A phenylalanine lay beside a valine and a leucine on one helix of the target, a DsbA family protein from Geminicoccus, forming a greasy patch with acidic and basic side chains at its edges. A 73-residue minibinder was modelled against this patch and the neighbouring strand. The structures described here were computed, and every effect on binding is likewise a prediction and not a measurement.

The target sequence, possibly one domain of the protein, was: MRLGLPLDDLPPGSAQLGLAADFACAWCRLTWHRLKQVARARQIGLCWLPFQVDPTIPPRGVPYRPWLVQRHGGASAADASLQRIRAAGAAEGLRFDLTAIRLQPNTGAAHRLVAAASRSGKGRRAVDLLFDGFFEQGRDIGDLAVLDSIAREVGVPRHGGEIPTIPIAVSAVGAVPVILDKQGDALVGCQPLESIRVFAELALCHPGPGSAFMSPARALRSVAQEGANAQGVQAS

The starting binder was: ESEDEVYEELRRLFRRYIPYVRFDEDGEIELNEDAEPVTREEFERFMERYGPRISESFAEDLRKAFERYWDAL

In silico complex, binder last:
């Protein structure tokens, strides 16, 4: 049973955690930063679960700040959110240059690049370069020429991988980031490092009975709405 | 007494940590129908009973996670 696109070449039966995330989500990048540390310390394989926070973005993208303001319900709220993520990143040596971002991208092709990189055991590198390209360098990761450049840097074709169907449970939550284990437990939102370590420890000590994500599930919109608004580190 | 007992009790405690959810085999969220926030007193009783049976570093992570949870209320 796999939790998504494998990002590591670990032996069969290795402990695994999945991250449902999008490259246009700043809290997903911080969660990825933290999760990598935990996975390295515990020799846990990471799997990627592609999620698009806004799949309606056209291939050319839309202006970043108007989109952000609308998503947060106002300029003041948007600015506060950006300051919180910038401060949280700085505390951990993770640089965000949010003023360099011009377009909110359609991230579909970026996720397909991860799928191609996963087939060659280079998925971690692709995820790193996509997050850094967007949030640190202000690159348009919806632009195919930019993605060609990133693919060349990783050493893979830009596409040729297929995105797996995301688990219905992730769709029901309707929010990212989400860390998942094989037991069907999920940690929603960008959580402190210690909480991720506790979640990982529980996942290591109790192998799952099987996939809880295989059936069509009714959306639990009340939980998804609670998880989508202000998650994890935003509340601290 | 079983090592599984400690981790089952720990899992029960941590599932009441608000951002933690569970999905059943049908992909529906398993709600803890009687879930209340974990109190400091409840956590300390857990740690008194089970703390000697888990590693010191794990116990520290648990405590930090719950301190942040209570601070976020």

The phenylalanine was the target's Phe199, flanked by Val198 and Leu202. The binder's first helix covered all three with Phe14, while its third helix set Phe58 and Leu62 against Val198. Its first strand paired with the target's backbone, and salt bridges reached the target's Asp185, Glu194 and Arg197. Each trial applied a set of edits to the running best, initially this design.

Trial 1 combined Phe14Val, Tyr17Asp and Tyr20Trp and gave a large predicted loss. All three lay in the binder's first helix. Phe14 had covered the greasy patch, Tyr17 had hydrogen-bonded to the target's Gln191 and Ser195, and Tyr20 to its Asp185. The variant could not be placed reliably, so its contacts were unknown. Shortening two aromatic side chains may have left too little surface to bury.

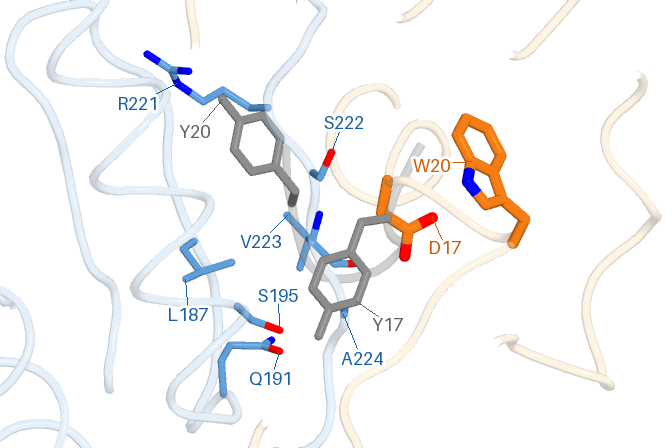
Tyr17Asp and Tyr20Trp near the target's Leu187, Gln191 and Ser195, with old side chains gray, new ones orange and target residues blue. Dashes in these pictures mark polar contacts in a single prediction; the text goes by what most predictions agree on, which may be fewer bonds.

In trial 2, Arg11Lys and Lys64Arg left predicted binding essentially unchanged, and the running best stood. As the binder shifted, position 11 in its first helix exchanged the target's His206 for Leu202. In the third helix, Arg64 still lay against the target's Glu194 but came near the like charge of Arg197. Both swaps kept a long, positive side chain, which may explain the indifference.

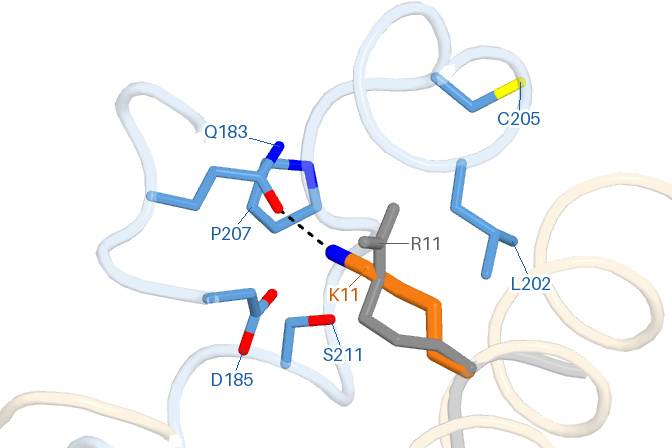
Arg11Lys near the target's Leu202 and Cys205, with the old binder laid onto the new pose.

With Phe14Gln and Phe58His in trial 3, the modelled interaction got much weaker. The two binder rings had met the target's Val198 from different helices, and no dependable arrangement emerged without them. Polar groups pay a price for shedding water, and this hydrocarbon surface probably offered little in return.

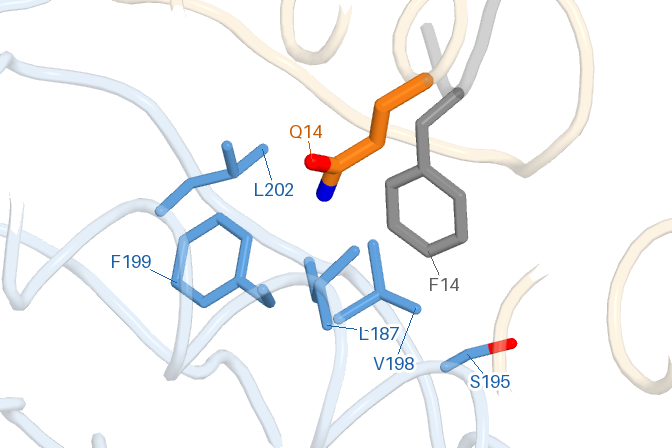
Phe14Gln beside the target's Val198, Phe199 and Leu202.

Trial 4, Glu28Met with Asp61Glu, reduced predicted binding. Glu28, in the binder's second strand, had made no lasting contact, whereas Asp61 in the third helix had formed a salt bridge with the target's Arg197. Glutamate keeps that charge but holds it farther out, which might have spoiled the fit. The variant's position was too uncertain to check this.

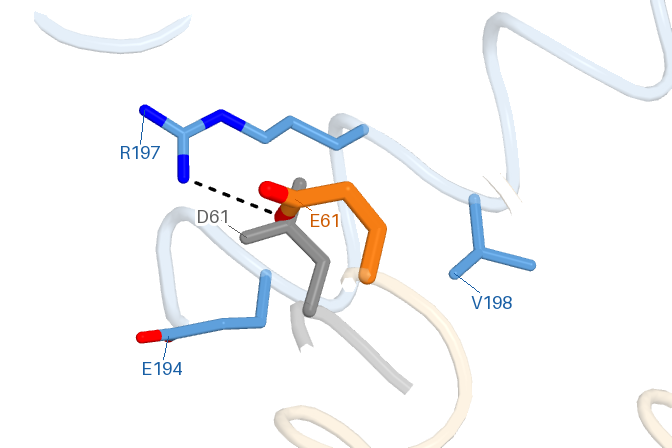
Asp61Glu beside the target's Glu194, Arg197 and Val198.

Phe58Leu and Ala72Ile produced a large predicted gain in trial 5, and both entered the running best. In the binder's third helix, Leu58 touched the target's Val198 and Glu201 as the ring had, while position 72 stayed clear of the target. The binder resettled, bringing Arg11 against the target's Leu202 and giving up the bonds from Tyr20 and Arg22 to its Asp185. A smaller nonpolar side chain may have seated the helix better, but the contacts did not account for so large a gain.

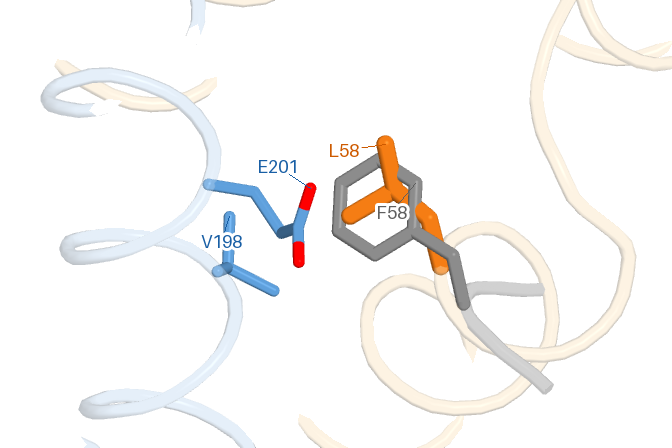
Phe58Leu against the target's Val198 and Glu201.

Trial 6 introduced Tyr20Asp and Phe23Val, and the modelled interaction got weaker. The binder's position 20 now had no regular partner with either side chain. Phe23, in the first strand, had come to rest on the target's Gly189 and Cys190, whereas valine met Ala175, Val188 and Gly189 in a shifted complex. A flat ring probably covered this loop better than a short, branched group.

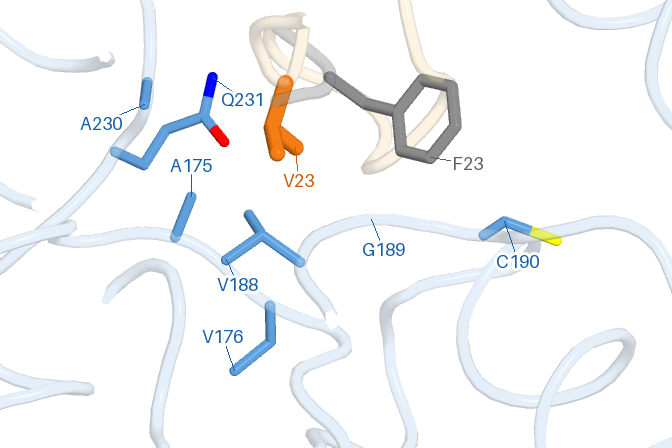
Phe23Val near the target's Ala175, Val188, Gly189 and Cys190.

Asn32Tyr and Leu58His, in trial 7, brought a large predicted loss. Asn32 sat in a binder loop without a regular target partner, while Leu58 had lain against the target's Val198 and Glu201. As in trial 3, a variant with His58 could not be docked convincingly. This suggested a need for a nonpolar residue there, although histidine was never tried alone.

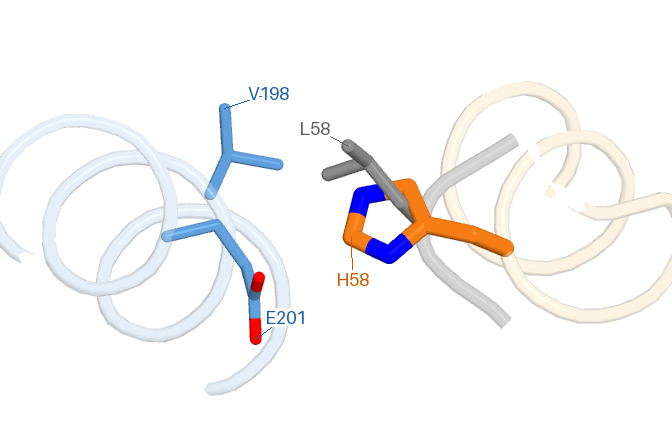
Leu58His by the target's Val198 and Glu201, with the variant laid onto the earlier design's pose.

Predicted binding was sharply reduced in trial 8 by Glu28Trp and Asp61Leu. In the running best, the binder's Glu28 now paired with the target's Arg84, and Asp61 still paired with Arg197. Neither replacement could form a salt bridge, a plausible reason why no trustworthy complex was found.

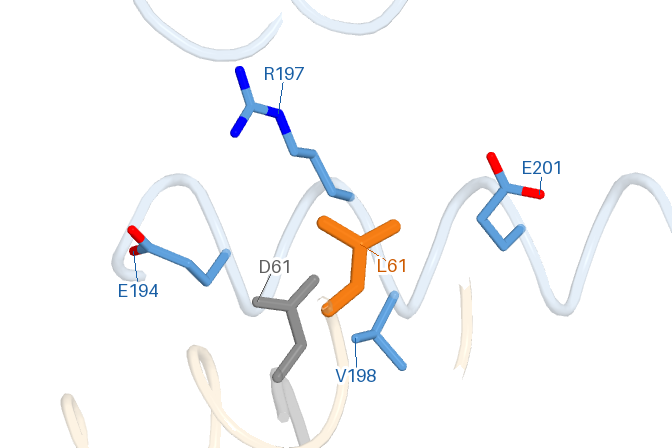
Asp61Leu beside the target's Glu194 and Arg197.

Trial 9 made the edits Arg15Val, Tyr20Arg and Arg22Ser, with a large predicted loss. Val15, in the binder's first helix, still touched the target's Asp185 but lacked arginine's salt bridge to it. Position 20 remained unengaged, and position 22 only grazed the target before and after. The binder also moved, breaking Tyr17's hydrogen bond to the target's Ser195. These lost polar links were the likeliest causes.

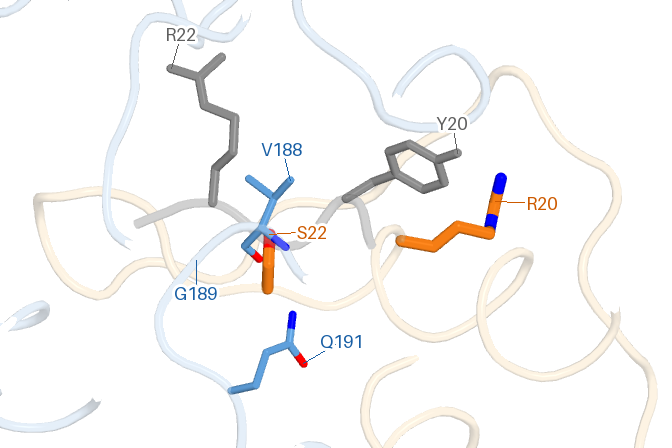
Arg22Ser and Tyr20Arg near the target's Val188, Gly189 and Gln191, with the old binder laid onto the new pose.

In trial 10, Gly27Asn and Ala35Val improved predicted binding, and both were carried forward. Gly27, in the binder's second strand, had only brushed the target's Trp27; asparagine supplied a side chain to lay against that ring. Position 35, in a loop, stayed off the interface. An accompanying shift gave the binder's Val21 a backbone hydrogen bond to the target's Gln191, and either new contact may have helped.

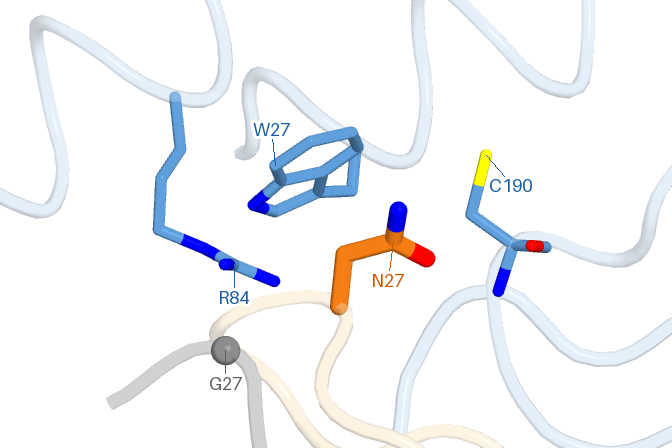
Gly27Asn beside the target's Trp27, with the old binder laid onto the new pose.

The modelled interaction got stronger with Tyr7Trp, Arg11Gln and Lys64Ser in trial 11, and all three joined the running best. In the binder's first helix, Tyr7 had touched only the target's Cys205, but the broader indole also spanned Glu201, Leu202 and Leu220. Gln11 stayed against the target's Leu202, trading a hydrogen bond to that residue's backbone for one to Gln183. Ser64 kept its contact with the target's Glu194. The extra buried surface was an appealing explanation, though the binder moved and no edit was isolated.

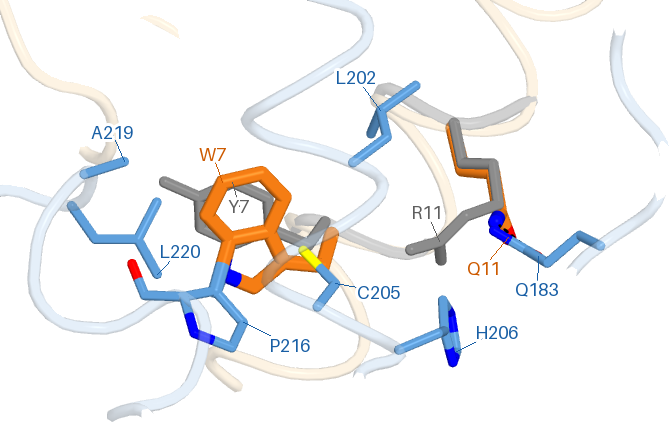
Tyr7Trp and Arg11Gln near the target's Gln183, Leu202, Cys205 and Leu220, with the old binder laid onto the new pose.

Trial 12 joined Glu3Ser, Glu25Ala and Arg53Ile, for a predicted loss. The binder's loop residue Glu25 had made a salt bridge with the target's Arg71 and a backbone hydrogen bond to Trp27, and alanine kept neither. Ser3 and Ile53, in the first and second helices, gained only glancing contacts around the target's Ala217, apparently too little to compensate.

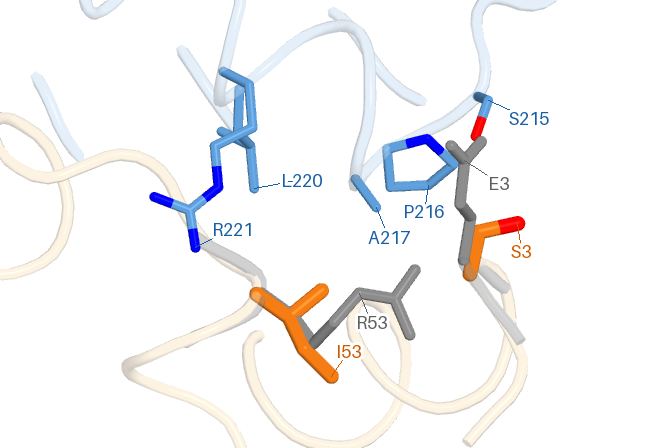
Glu3Ser and Arg53Ile near the target's Pro216, Ala217 and Arg221.

Trp7Met and Tyr17Met greatly reduced predicted binding in trial 13. Of the indole's partners on the target, Met7 retained only Cys205. Met17 lost tyrosine's contact with the target's Leu187 and its hydrogen bonds to Gln191 and Ser195, and the binder adopted another orientation. Methionine is hydrophobic, but it offers neither a broad rigid face nor a hydroxyl, and both were probably missed.

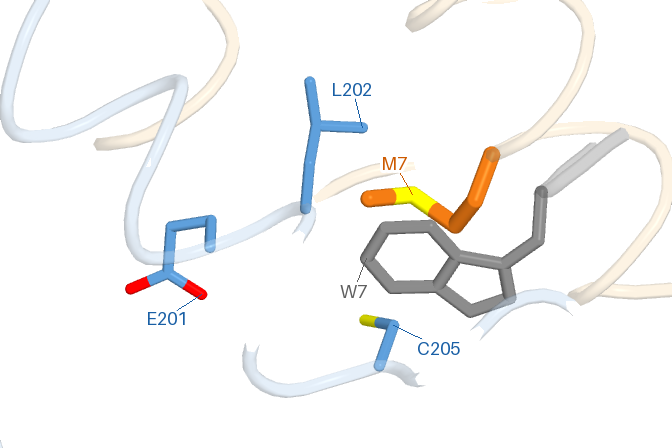
Trp7Met by the target's Glu201, Leu202 and Cys205, with the old binder laid onto the new pose.

For Arg22Met and Asp26Ala, trial 14 returned a large predicted loss. Asp26, in the binder's loop, had bonded to the target's His72 and Arg84, including a salt bridge to the latter; alanine made no lasting contact. Met22 left the target's Val188, where arginine had rested. The neighbouring Val21 and Phe23 also lost contacts, suggesting that the strand and loop had loosened together.

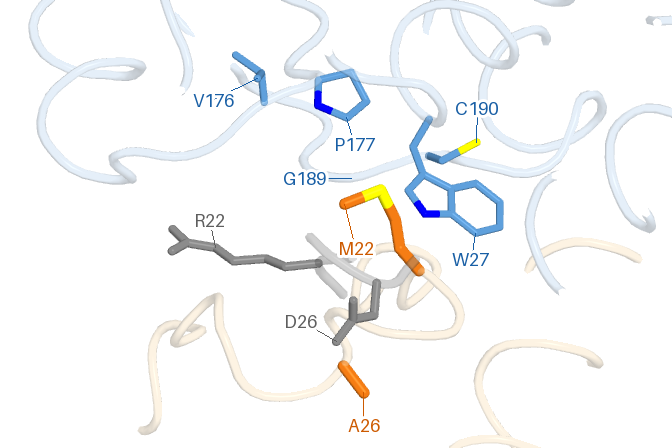
Arg22Met and Asp26Ala with the target's Trp27, Val176 and Cys190, the old binder laid onto the new pose.

The modelled interaction got much weaker in trial 15, with Gln11Leu and Arg15Tyr. The new binder side chains still touched the target's Leu202 and Asp185 respectively, but both hydrogen bonds to Gln183 vanished, along with the salt bridge to Asp185. Phe14, Tyr17 and Ile18 in the same helix each lost a contact. This polar edge seemed to need matching polar groups to hold the helix in place.

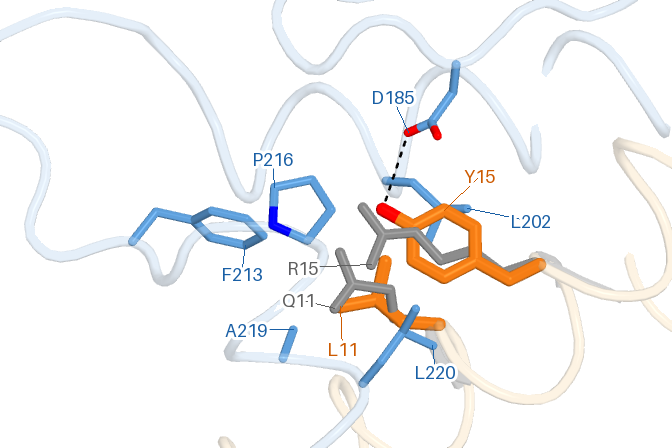
Arg15Tyr and Gln11Leu near the target's Asp185, Leu202 and Pro216, with the old binder laid onto the new pose.

Trial 16 paired Phe23Ala with Arg53Phe and reduced predicted binding. The binder's Ala23 kept the backbone hydrogen bond to the target's Val188, but where the ring had covered Gly189 through Pro192, the methyl reached only Gly189. Phe53 merely skimmed the target's Leu220. As with valine earlier, a smaller residue at 23 probably left the loop too exposed.

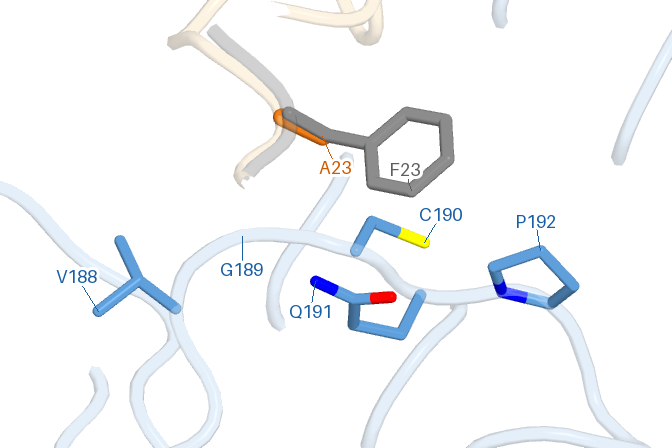
Phe23Ala beside the target's Val188, Gly189, Cys190, Gln191 and Pro192.

A large predicted loss followed Trp7Met, Asp26Tyr and Glu28Trp in trial 17. The binder's Met7 again reached only the target's Cys205. The aromatic replacements at 26 and 28 made faint contacts and forfeited both salt bridges to the target's Arg84, while the binder's Glu25 and Asn27 lost their hold on Trp27. Bulk appeared to be a poor substitute for charge here.

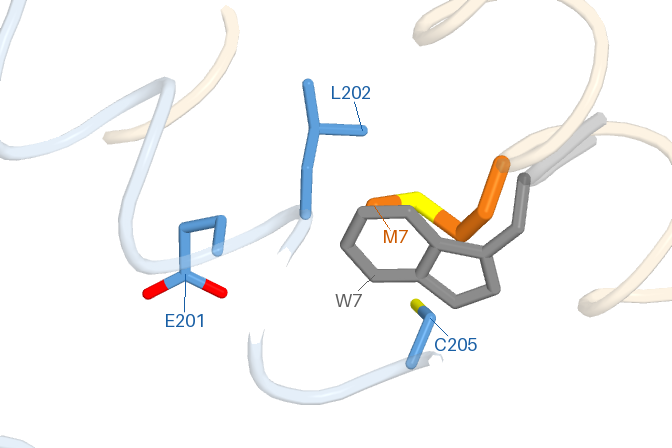
Trp7Met next to the target's Glu201, Leu202 and Cys205, with the old binder laid onto the new pose.

In trial 18, Arg15Glu, Glu28Asp and Asp61Asn left predicted binding greatly reduced. The edits reversed the binder's charge facing the target's Asp185, shortened an acid that had reached Arg84, and neutralized the partner of Arg197. Any of these could have hurt, and the variant's placement was too doubtful to tell them apart.

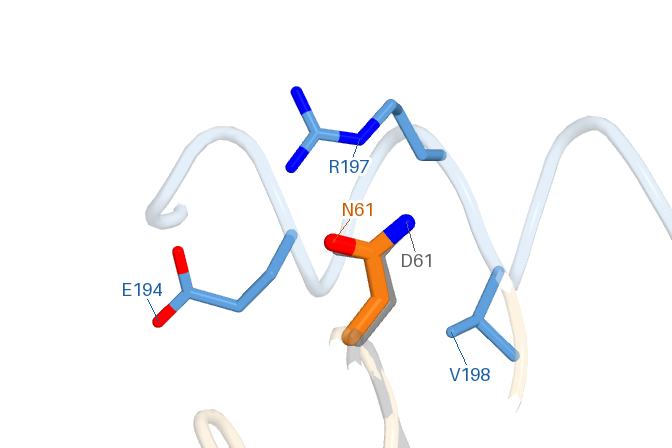
Asp61Asn by the target's Glu194 and Arg197, with the variant laid onto the earlier design's pose.

The overall best was the design from trial 11, carrying Tyr7Trp, Arg11Gln, Gly27Asn, Ala35Val, Phe58Leu, Lys64Ser and Ala72Ile. It showed a large predicted gain over the start, and its interface was modelled with confidence.

Its sequence was: ESEDEVWEELQRLFRRYIPYVRFDEDNEIELNEDVEPVTREEFERFMERYGPRISESLAEDLRSAFERYWDIL

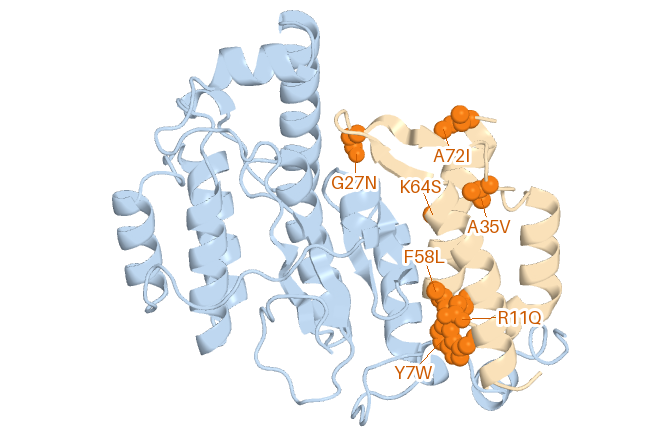
The whole final complex, with the target pale blue, the binder pale orange and the side chains that differ from the start as orange spheres.

Since edits always came in groups, the preferences of this target were inferences. The predictions favored nonpolar cover for its Val198, Phe199 and Leu202 helix: phenylalanine at binder position 14, leucine at 58 and a broad tryptophan at 7. They also favored Tyr17, with its hydrogen bonds to the target's Gln191 and Ser195, and Phe23 over the loop from Gly189 to Pro192.

Around that core, the predictions favored complementary polar groups. The binder's Arg15 faced the target's Asp185, Gln11 bonded to Gln183, and Asn27 lay against Trp27. Acids at binder positions 25, 26 and 28 met the target's Arg71 and Arg84, and Asp61 met Arg197, although every edit at 61 came with one at 28. Position 64 tolerated several polar side chains. The changes to avoid, as modelled, were polar residues on the greasy patch, smaller or more flexible replacements for the rings at 7, 14, 17 and 23, and the removal or reversal of these paired charges.